# An antibody Fv against HxlR

The binder covers a surface of the HTH-type transcriptional activator HxlR made of several helices, the neighbouring strands and loops, and the N-terminal tail.

Target: MRVCSEGFDEAFIDENRDMYAISFTQYILSGRWKHFILWYLREGPRRYSDIKKYLGGLSQGSLTKQLRELEQDGVIQREVYPEVPPRVEYSLTDRGKKLLPILEKMEAFGREYGG

Starting Fv: VH: EVQLVQSGAEVKKPGASVKVSCKASGYIFPPFAMYWVRQAPGQGLEWIGEINLLLDRTNFNEKFKSRATLTVDTSTSTAYLELSSLRSEDTAVYYCARDVDYDYWGQGTLVTVSS VL: DIQMTQSPSSLSASVGDRVTITCKASQNIEEMLAWFQQKPGKAPKGLIRSVDSLDSGVPSRFSGSGSGTDFTLTISSLQPEDFATYYCQQEFIVPYTFGQGTKVEIK

Backbone model:
């Protein structure tokens, strides 16, 4: 989980547990491309090159950084297959799959109010 | 301010164990993931392992796997590295680190193993 | 294990010089390459993630490039505070190994 340079004190968190939980989900999704990555992975495992091609136009470092953030947040995982050369794939974890209905709700809102 | 503060220097005899702590402060959320690295005097950096509570996963450099334990106590925001069966070649500075948007390292903990 | 080999092991340079450090992986690590700076008696400091993504607060004179097995850290105009040891690290396959380091010294 990534954090900002400023945090809430314990008393504020205790009084605002619902907002703290929402903030947790918001921090997982923070990033320009994370929702695209999560959505693309819904159909199964993908190699880095597949994700890069899907997203097009991303800088090399930006995609890798966001994949690492999603992995650190426990919503995607890396699998190393012991072939020659080794193959690395990314996939949604069970926790990550639970974000898909949330993304669908975000889409519905966007279609109705964002144009 | 985000900080990783490690426990103080330790002197151990061969065969003993050491437990190094790494307390995260200034974070909104507990440190669910942590990396550990060491550096022997005058030498380069050596990756020890990582723990990720959200993925329920711990990975080790095979060199340490039989002797190392990584844990995180989320209630105190503290990560731990325990290394058992210490040898003189385990003398090093041990670092905890986070690998996300905020690349933060602890100040290091010197562990000296001598008879 | 993936071996990371840095070149040179050390170098001497003057303030203002362009400095180039290379890092070679024993196999393709895609873009899973990071660079760190370490000054004597201090913890390492992250400079670059994912080949070319500067960490927060890192001066723009630092840049990274490369792909696959061959990677480069460049300091476009060396400053007095840049005299340090630099390490690359692959983050592709466990264990996430470091290069042996490159010491940059004042000439």
């Amino acid at each position: 989980m990534r954090v900002c340079s400023e945090g809430f004190d314990e008393a504020f968190i205790d009084e605002n547990r619902d907002m703290y939980a929402i903030s947790f989900t918001q921090y997982i999704l923070s990033g320009r491309w994370k929702h695209f990555i999560l959505w693309y992975l819904r159909e199964g495992p993908r190699r880095y090159s597949d994700i890069k091609k899907y997203l097009g136009g991303l800088s090399q470092g930006s995609l890798t950084k966001q994949l690492r953030e999603l992995e650190q947040d426990g919503v995607i995982q890396r699998e190393v297959y012991p072939e020659v050369p080794p193959r690395v794939e990314y996939s949604l974890t069970d926790r990550g799959k639970k974000l898909l209905p949330i993304l669908e709700k975000m889409e519905a809102f966007g279609r109705e109010y964002g144009g | 301010e985000v900080q990783l503060v490690q426990s103080g220097a330790e002197v151990k005899k061969p065969g003993a164990s050491v437990k190094v702590s790494c307390k995260a402060s200034g974070y909104i959320f507990p440190p669910f993931a942590m990396y550990w690295v060491r550096q022997a005097p005058g030498q380069g950096l050596e990756w020890i392992g990582e723990i990720n509570l959200l993925l329920d996963r711990t990975n080790f450099n095979e060199k340490f796997k039989s002797r190392a334990t990584l844990t995180v106590d989320t209630s105190t925001s503290t990560a731990y590295l325990e290394l058992s069966s210490l040898r003189s070649e385990d003398t090093a500075v041990y670092y905890c680190a986070r690998d996300v948007d905020y690349d933060y390292w602890g100040q290091g903990t010197l562990v000296t193993v001598s008879s | 294990d993936i071996q990371m080999t840095q070149s040179p092991s050390s170098l001497s340079a003057s303030v203002g010089d362009r400095v180039t450090i290379t890092c070679k992986a024993s196999q393709n690590i895609e873009e899973m390459l990071a660079w760190f700076q370490q000054k004597p008696g201090k913890a390492p400091k992250g400079l670059i993630r994912s080949v070319d993504s500067l960490d927060s607060g890192v001066p723009s004179r630092f840049s990274g490039s490369g792909s696959g097995t061959d990677f480069t850290l460049t300091i476009s105009s060396l400053q007095p505070e840049d005299f340090a040891t630099y390490y690359c690290q692959q983050e592709f396959i466990v264990p996430y190994t470091f290069g042996q380091g490159t010491k940059v010294e004042i000439k």

HC and LC mark the binder's heavy and light chains, numbered sequentially along each; residues without that prefix belong to the target. All structures and binding outcomes here are computed, not measured. Each variant is compared with the working design, the best so far.

## CDR-L1, CDR-L2 and CDR-H1

The first variant combines LC Glu30Phe and LC Asp52Tyr. The starting design has no reliable pose, so their original contacts are unknown. The pair makes predicted binding weaker. The pose remains uncertain, leaving no structural explanation, and both acids stay.

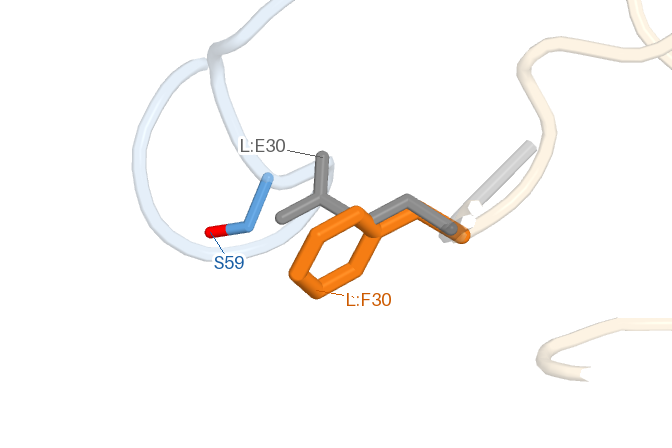
LC Glu30Phe near target Ser59, with the old binder overlaid on the new pose; old side chains are gray, new ones orange and target residues blue. Only one of the repeated predictions is pictured each time, with dashes for its possible hydrogen bonds; a bond that most other predictions lack is treated as absent in the text.

HC Met34Ala shortens a CDR-H1 residue, again with no dependable contacts to start from. Predicted binding gets much better, and this becomes the working design. HC Ala34 has no consistent contact with the target. This position usually faces into the antibody domain, so the smaller side chain may act indirectly, letting the loop settle differently.

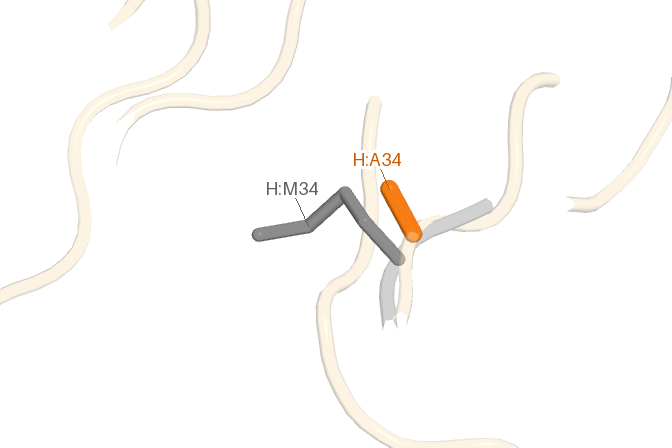
HC Met34Ala, with no target residue close enough to draw.

## CDR-H3 and CDR-H1 around the tail and Arg68

HC Asp103Asn neutralizes a residue that grazes Met1 and Lys65. Predicted affinity is maintained. The asparagine makes no lasting contact, suggesting that the charge contributes little. The working design is unchanged.

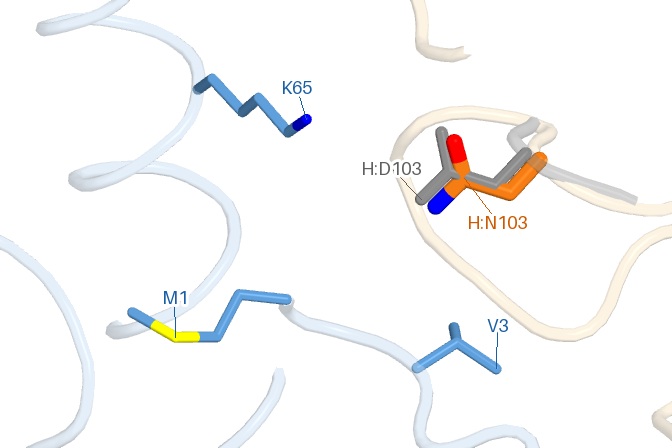
HC Asp103Asn with target Met1, Val3 and Lys65.

HC Gly26Leu and HC Tyr27Leu come together. The glycine brushes Val3 and Cys4, and the tyrosine rests on Val3. The variant is a far worse predicted binder and is dropped. HC Leu26 has no stable contact and HC Leu27 lies against Glu10, while HC Tyr35 loses its hydrogen bond to Gln72. Losing either glycine's flexibility or the aromatic ring could unseat the loop.

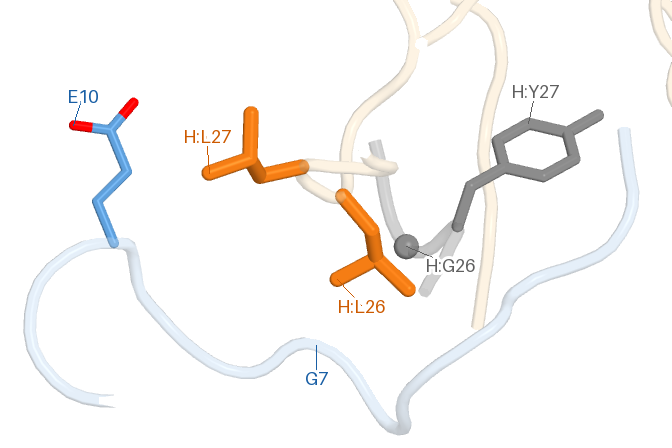
HC Gly26Leu and Tyr27Leu with target Gly7 and Glu10, the old binder overlaid on the new pose.

HC Asp101Pro removes an acid that forms salt bridges with Lys65 and Arg68 but sits near the like-charged Glu69. It is expected to leave binding about as is. The proline packs against Glu69, and HC Asp99 pairs with Arg2. Relief from repulsion may offset the lost bridges. The aspartate stays.

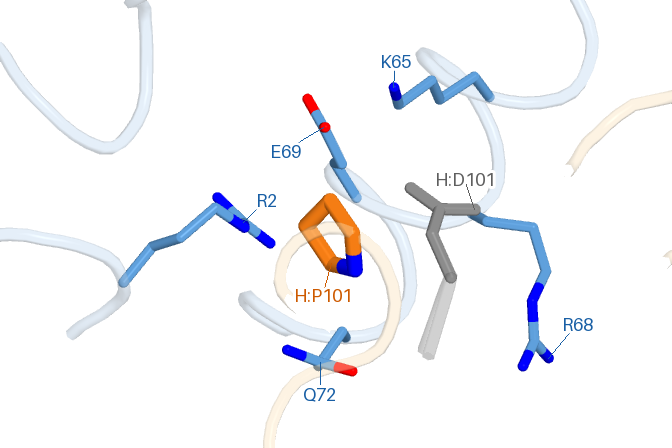
HC Asp101Pro with target Arg2, Lys65, Arg68, Glu69 and Gln72.

HC Tyr102Phe takes the hydroxyl off a ring in marginal contact with Arg68. Predicted binding is essentially no different. The phenylalanine has no persistent contact, so the hydroxyl appears dispensable here. The replacement is not adopted.

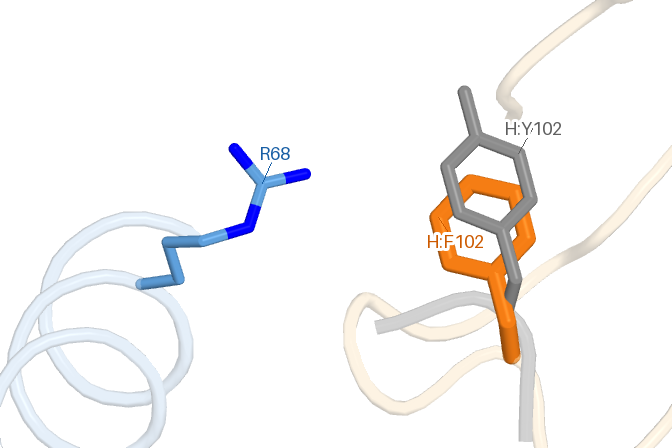
HC Tyr102Phe with target Arg68.

## The strands and the Arg68–Gln72 patch

LC Ser53Thr is paired with LC Phe92Leu. The serine lies against Ser62; the phenylalanine sits on Val88, and its backbone hydrogen-bonds to Arg78. Modelled binding stays about where it was. The threonine only skims Gly61, while the leucine keeps the backbone bond and covers Pro86 and Val88, suggesting that an aliphatic group can serve here too. Neither is kept.

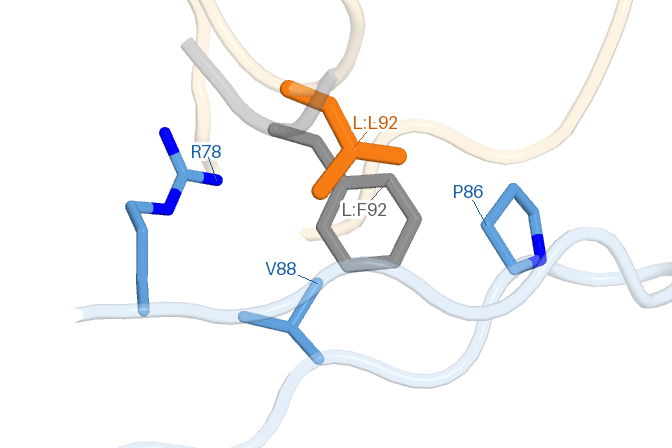
LC Phe92Leu with target Arg78, Pro86 and Val88.

The next variant carries HC Val100Thr and LC Glu91Asp. The valine packs against Arg68 and Gln72, with backbone hydrogen bonds to both, and the glutamate forms a salt bridge with Arg68. Predicted affinity worsens, and both are discarded. The threonine retains the packing but loses the bond to Arg68. The shorter aspartate bonds to Arg78 through its backbone and no longer bridges to Arg68. A looser hold on that arginine is the likely cost, though either replacement could be responsible.

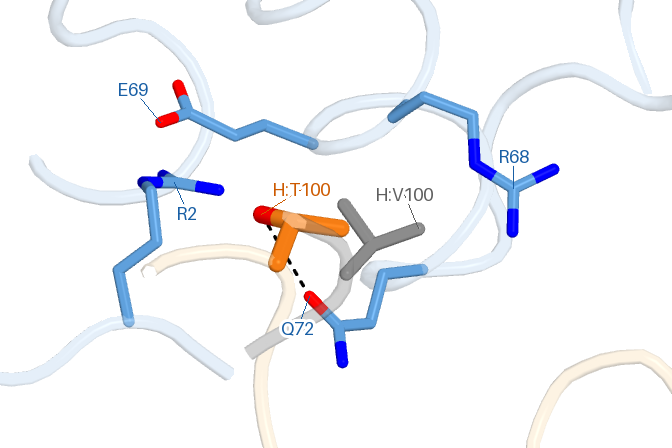
HC Val100Thr with target Arg2, Arg68, Glu69 and Gln72.

HC Tyr35Gly and HC Asp99Asn alter residues that each hydrogen-bond to Gln72. This variant is a worse predicted binder and is set aside. The glycine loses contact and the asparagine barely reaches Gln72. New contacts elsewhere, including a salt bridge from HC Arg57 to Glu79, apparently fail to offset the lost bonds or the space left by the ring.

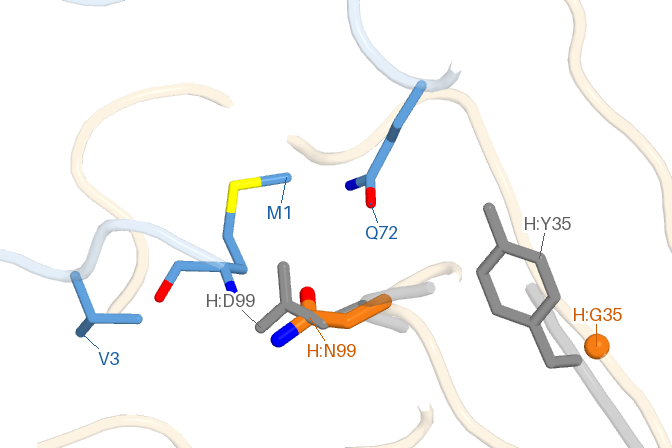
HC Tyr35Gly and Asp99Asn with target Met1, Val3 and Gln72.

HC Ala33Tyr enlarges a residue that only just meets Gln72. It is expected to improve binding and joins the working design. The ring lies against Gln72 and the tyrosine hydrogen-bonds to Arg68. Engaging both seems to outweigh the loss of the bond from HC Tyr35 to Gln72.

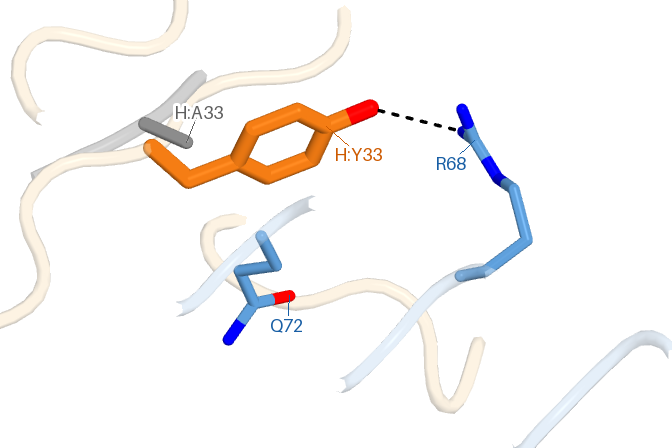
HC Ala33Tyr with target Arg68 and Gln72.

HC Tyr102Glu places an acid where the tyrosine lightly touches Arg68. It makes predicted binding much weaker and is rejected. The glutamate merely grazes Lys65. HC Asp99 now pairs with Arg68, but HC Glu50 and HC Val100 lose their contacts with it. Since phenylalanine was tolerated, the ring may support the loop's shape, or another charge may disrupt this already acidic loop.

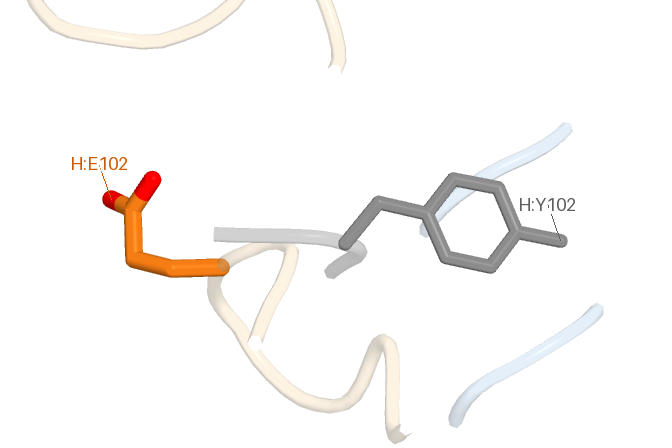
HC Tyr102Glu, the old binder overlaid on the new pose, with no target residue close enough to draw.

## The light-chain face and adjoining CDR-H3

LC Met32Gly removes a side chain that packs against Tyr48 and Tyr90. Predicted binding gets worse, so the methionine stays. The glycine makes no regular contact, LC Glu30 leaves Tyr48, and HC Tyr33 and HC Glu50 lose their bonds to Arg68. Nonpolar bulk here probably helps position the whole Fv.

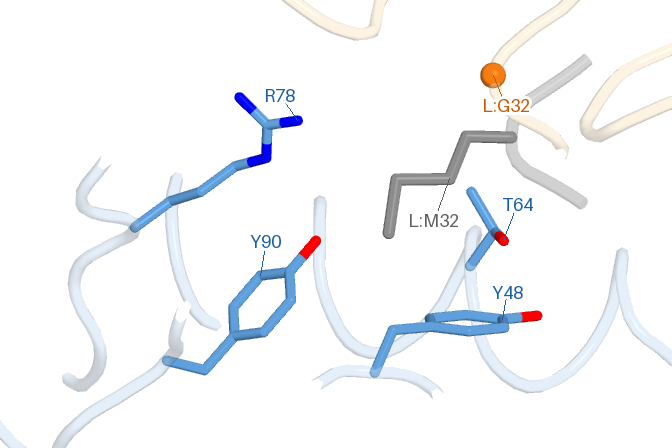
LC Met32Gly with target Tyr48, Thr64, Arg78 and Tyr90.

LC Ile93Met and LC Tyr96Trp both lie in CDR-L3. The isoleucine contacts Val80 and Pro86, and the tyrosine hydrogen-bonds to Arg78. Predicted affinity improves, and both enter the working design. The methionine extends the packing to Val88, while the tryptophan trades the hydrogen bond for packing against Arg68 and Arg78. A flexible nonpolar chain suits the hydrophobic patch and a broad ring suits arginines, but their separate shares are unknown.

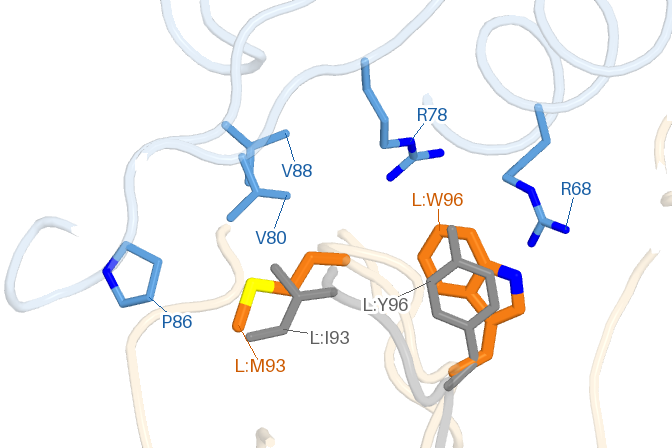
LC Ile93Met and Tyr96Trp with target Arg68, Arg78, Val80, Pro86 and Val88.

HC Val100Trp enlarges a residue nestled against Arg68, Glu69 and Gln72. The variant is a worse predicted binder and is not retained. The tryptophan keeps the backbone bond to Gln72, but its packing shifts from Gln72 toward Lys65. LC Arg49 loses Lys65 and LC Ser50 loses its bond to the Thr64 backbone, suggesting that the ring crowds the light chain away.

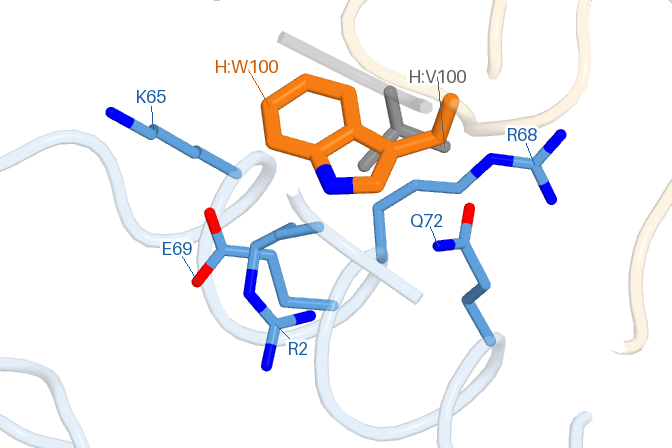
HC Val100Trp with target Arg2, Lys65, Arg68, Glu69 and Gln72.

LC Ser53Thr returns alone, at a serine now touching Gly61 and Ser62. It is expected to leave binding much as it is. The threonine contacts only Ser62, and the extra methyl seems to offer little. Serine remains.

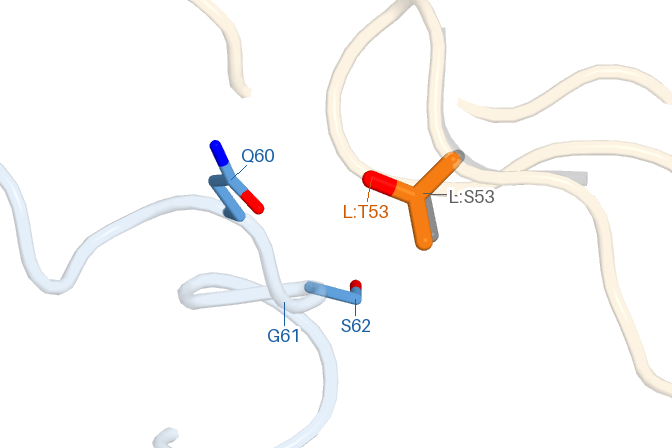
LC Ser53Thr with target Gln60, Gly61 and Ser62.

## CDR-H1 and CDR-H2 against the helices

HC Phe29Tyr accompanies HC Tyr33Lys. The phenylalanine sits among Tyr20, Ser23, Phe24 and Tyr27, while the tyrosine engages Arg68 and Gln72. Together they make predicted binding far weaker and are dropped. No reliable pose remains, so contacts cannot explain the result. A hydroxyl in a largely aromatic pocket and a positive charge beside Arg68 are both plausible liabilities.

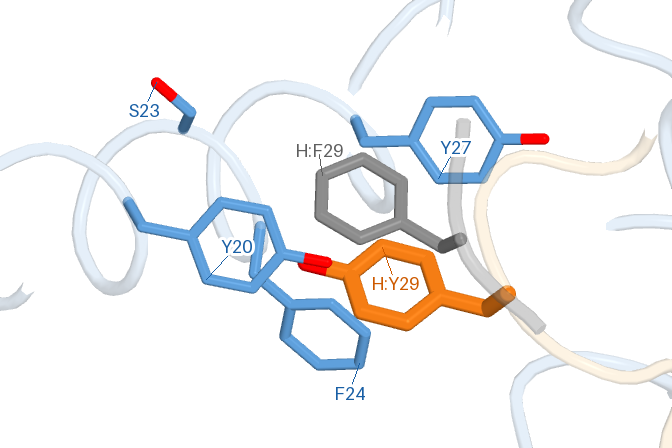
HC Phe29Tyr with target Tyr20, Ser23, Phe24 and Tyr27.

HC Asn52Ser comes with HC Arg57Leu. The asparagine hydrogen-bonds to the backbone of Glu71 and Gln72, and the arginine to Gln77 and the Arg78 backbone. Predicted binding gets much worse, and neither is kept. Both new residues lack stable contacts, and HC Leu54 and HC Leu55 slip off Arg95 and Glu71. Serine is probably too short and leucine's side chain cannot hydrogen-bond, though the two effects are not separated.

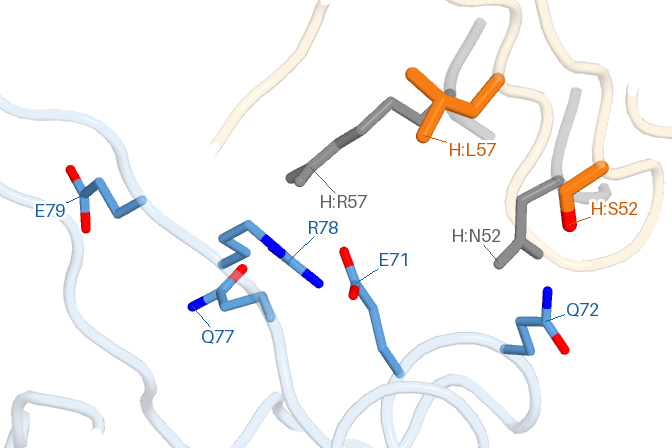
HC Asn52Ser and Arg57Leu with target Glu71, Gln72, Gln77, Arg78 and Glu79.

## What the target wants

The best design carries HC Ala33Tyr, HC Met34Ala, LC Ile93Met and LC Tyr96Trp. It has a confident modelled interface and is predicted to bind far better than the start.

Final Fv: VH: EVQLVQSGAEVKKPGASVKVSCKASGYIFPPFYAYWVRQAPGQGLEWIGEINLLLDRTNFNEKFKSRATLTVDTSTSTAYLELSSLRSEDTAVYYCARDVDYDYWGQGTLVTVSS VL: DIQMTQSPSSLSASVGDRVTITCKASQNIEEMLAWFQQKPGKAPKGLIRSVDSLDSGVPSRFSGSGSGTDFTLTISSLQPEDFATYYCQQEFMVPWTFGQGTKVEIK

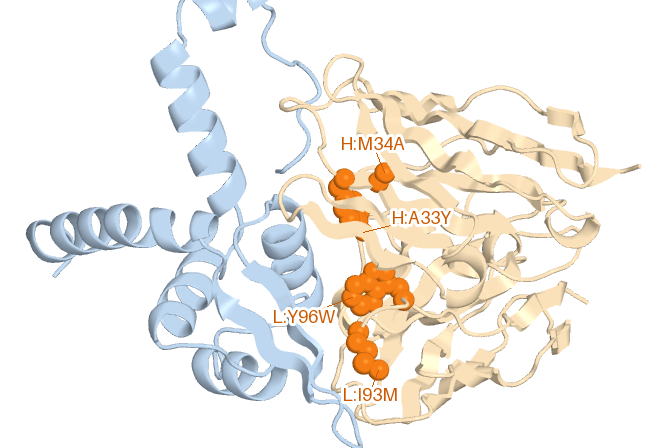
The final complex, target pale blue and binder pale orange, with side chains that differ from the start as orange spheres.

The predictions favor an interface centred on Arg68 and Gln72. Arg68 takes acids at HC 50 and LC 91 and aromatics at HC 33, HC 102 and LC 96. A compact valine at HC 100 fits against both, and alanine is preferred to methionine at HC 34.

Around this centre, the models favor nonpolar side chains: HC Phe29 in the aromatic pocket, LC Met32 on Tyr48, and LC 92 and 93 over Val80, Pro86 and Val88. HC Gly26 and HC Tyr27 by the tail, and the hydrogen-bonding HC Asn52 and HC Arg57, are best preserved, though each was changed only in a pair.

The predictions argue against a bulky ring at HC 100, an acid at HC 102, glycine at LC 32, and combinations that strip bonds from Arg68 or Gln72. HC 101, HC 103 and LC 53 tolerate the replacements tried, without predicted gain.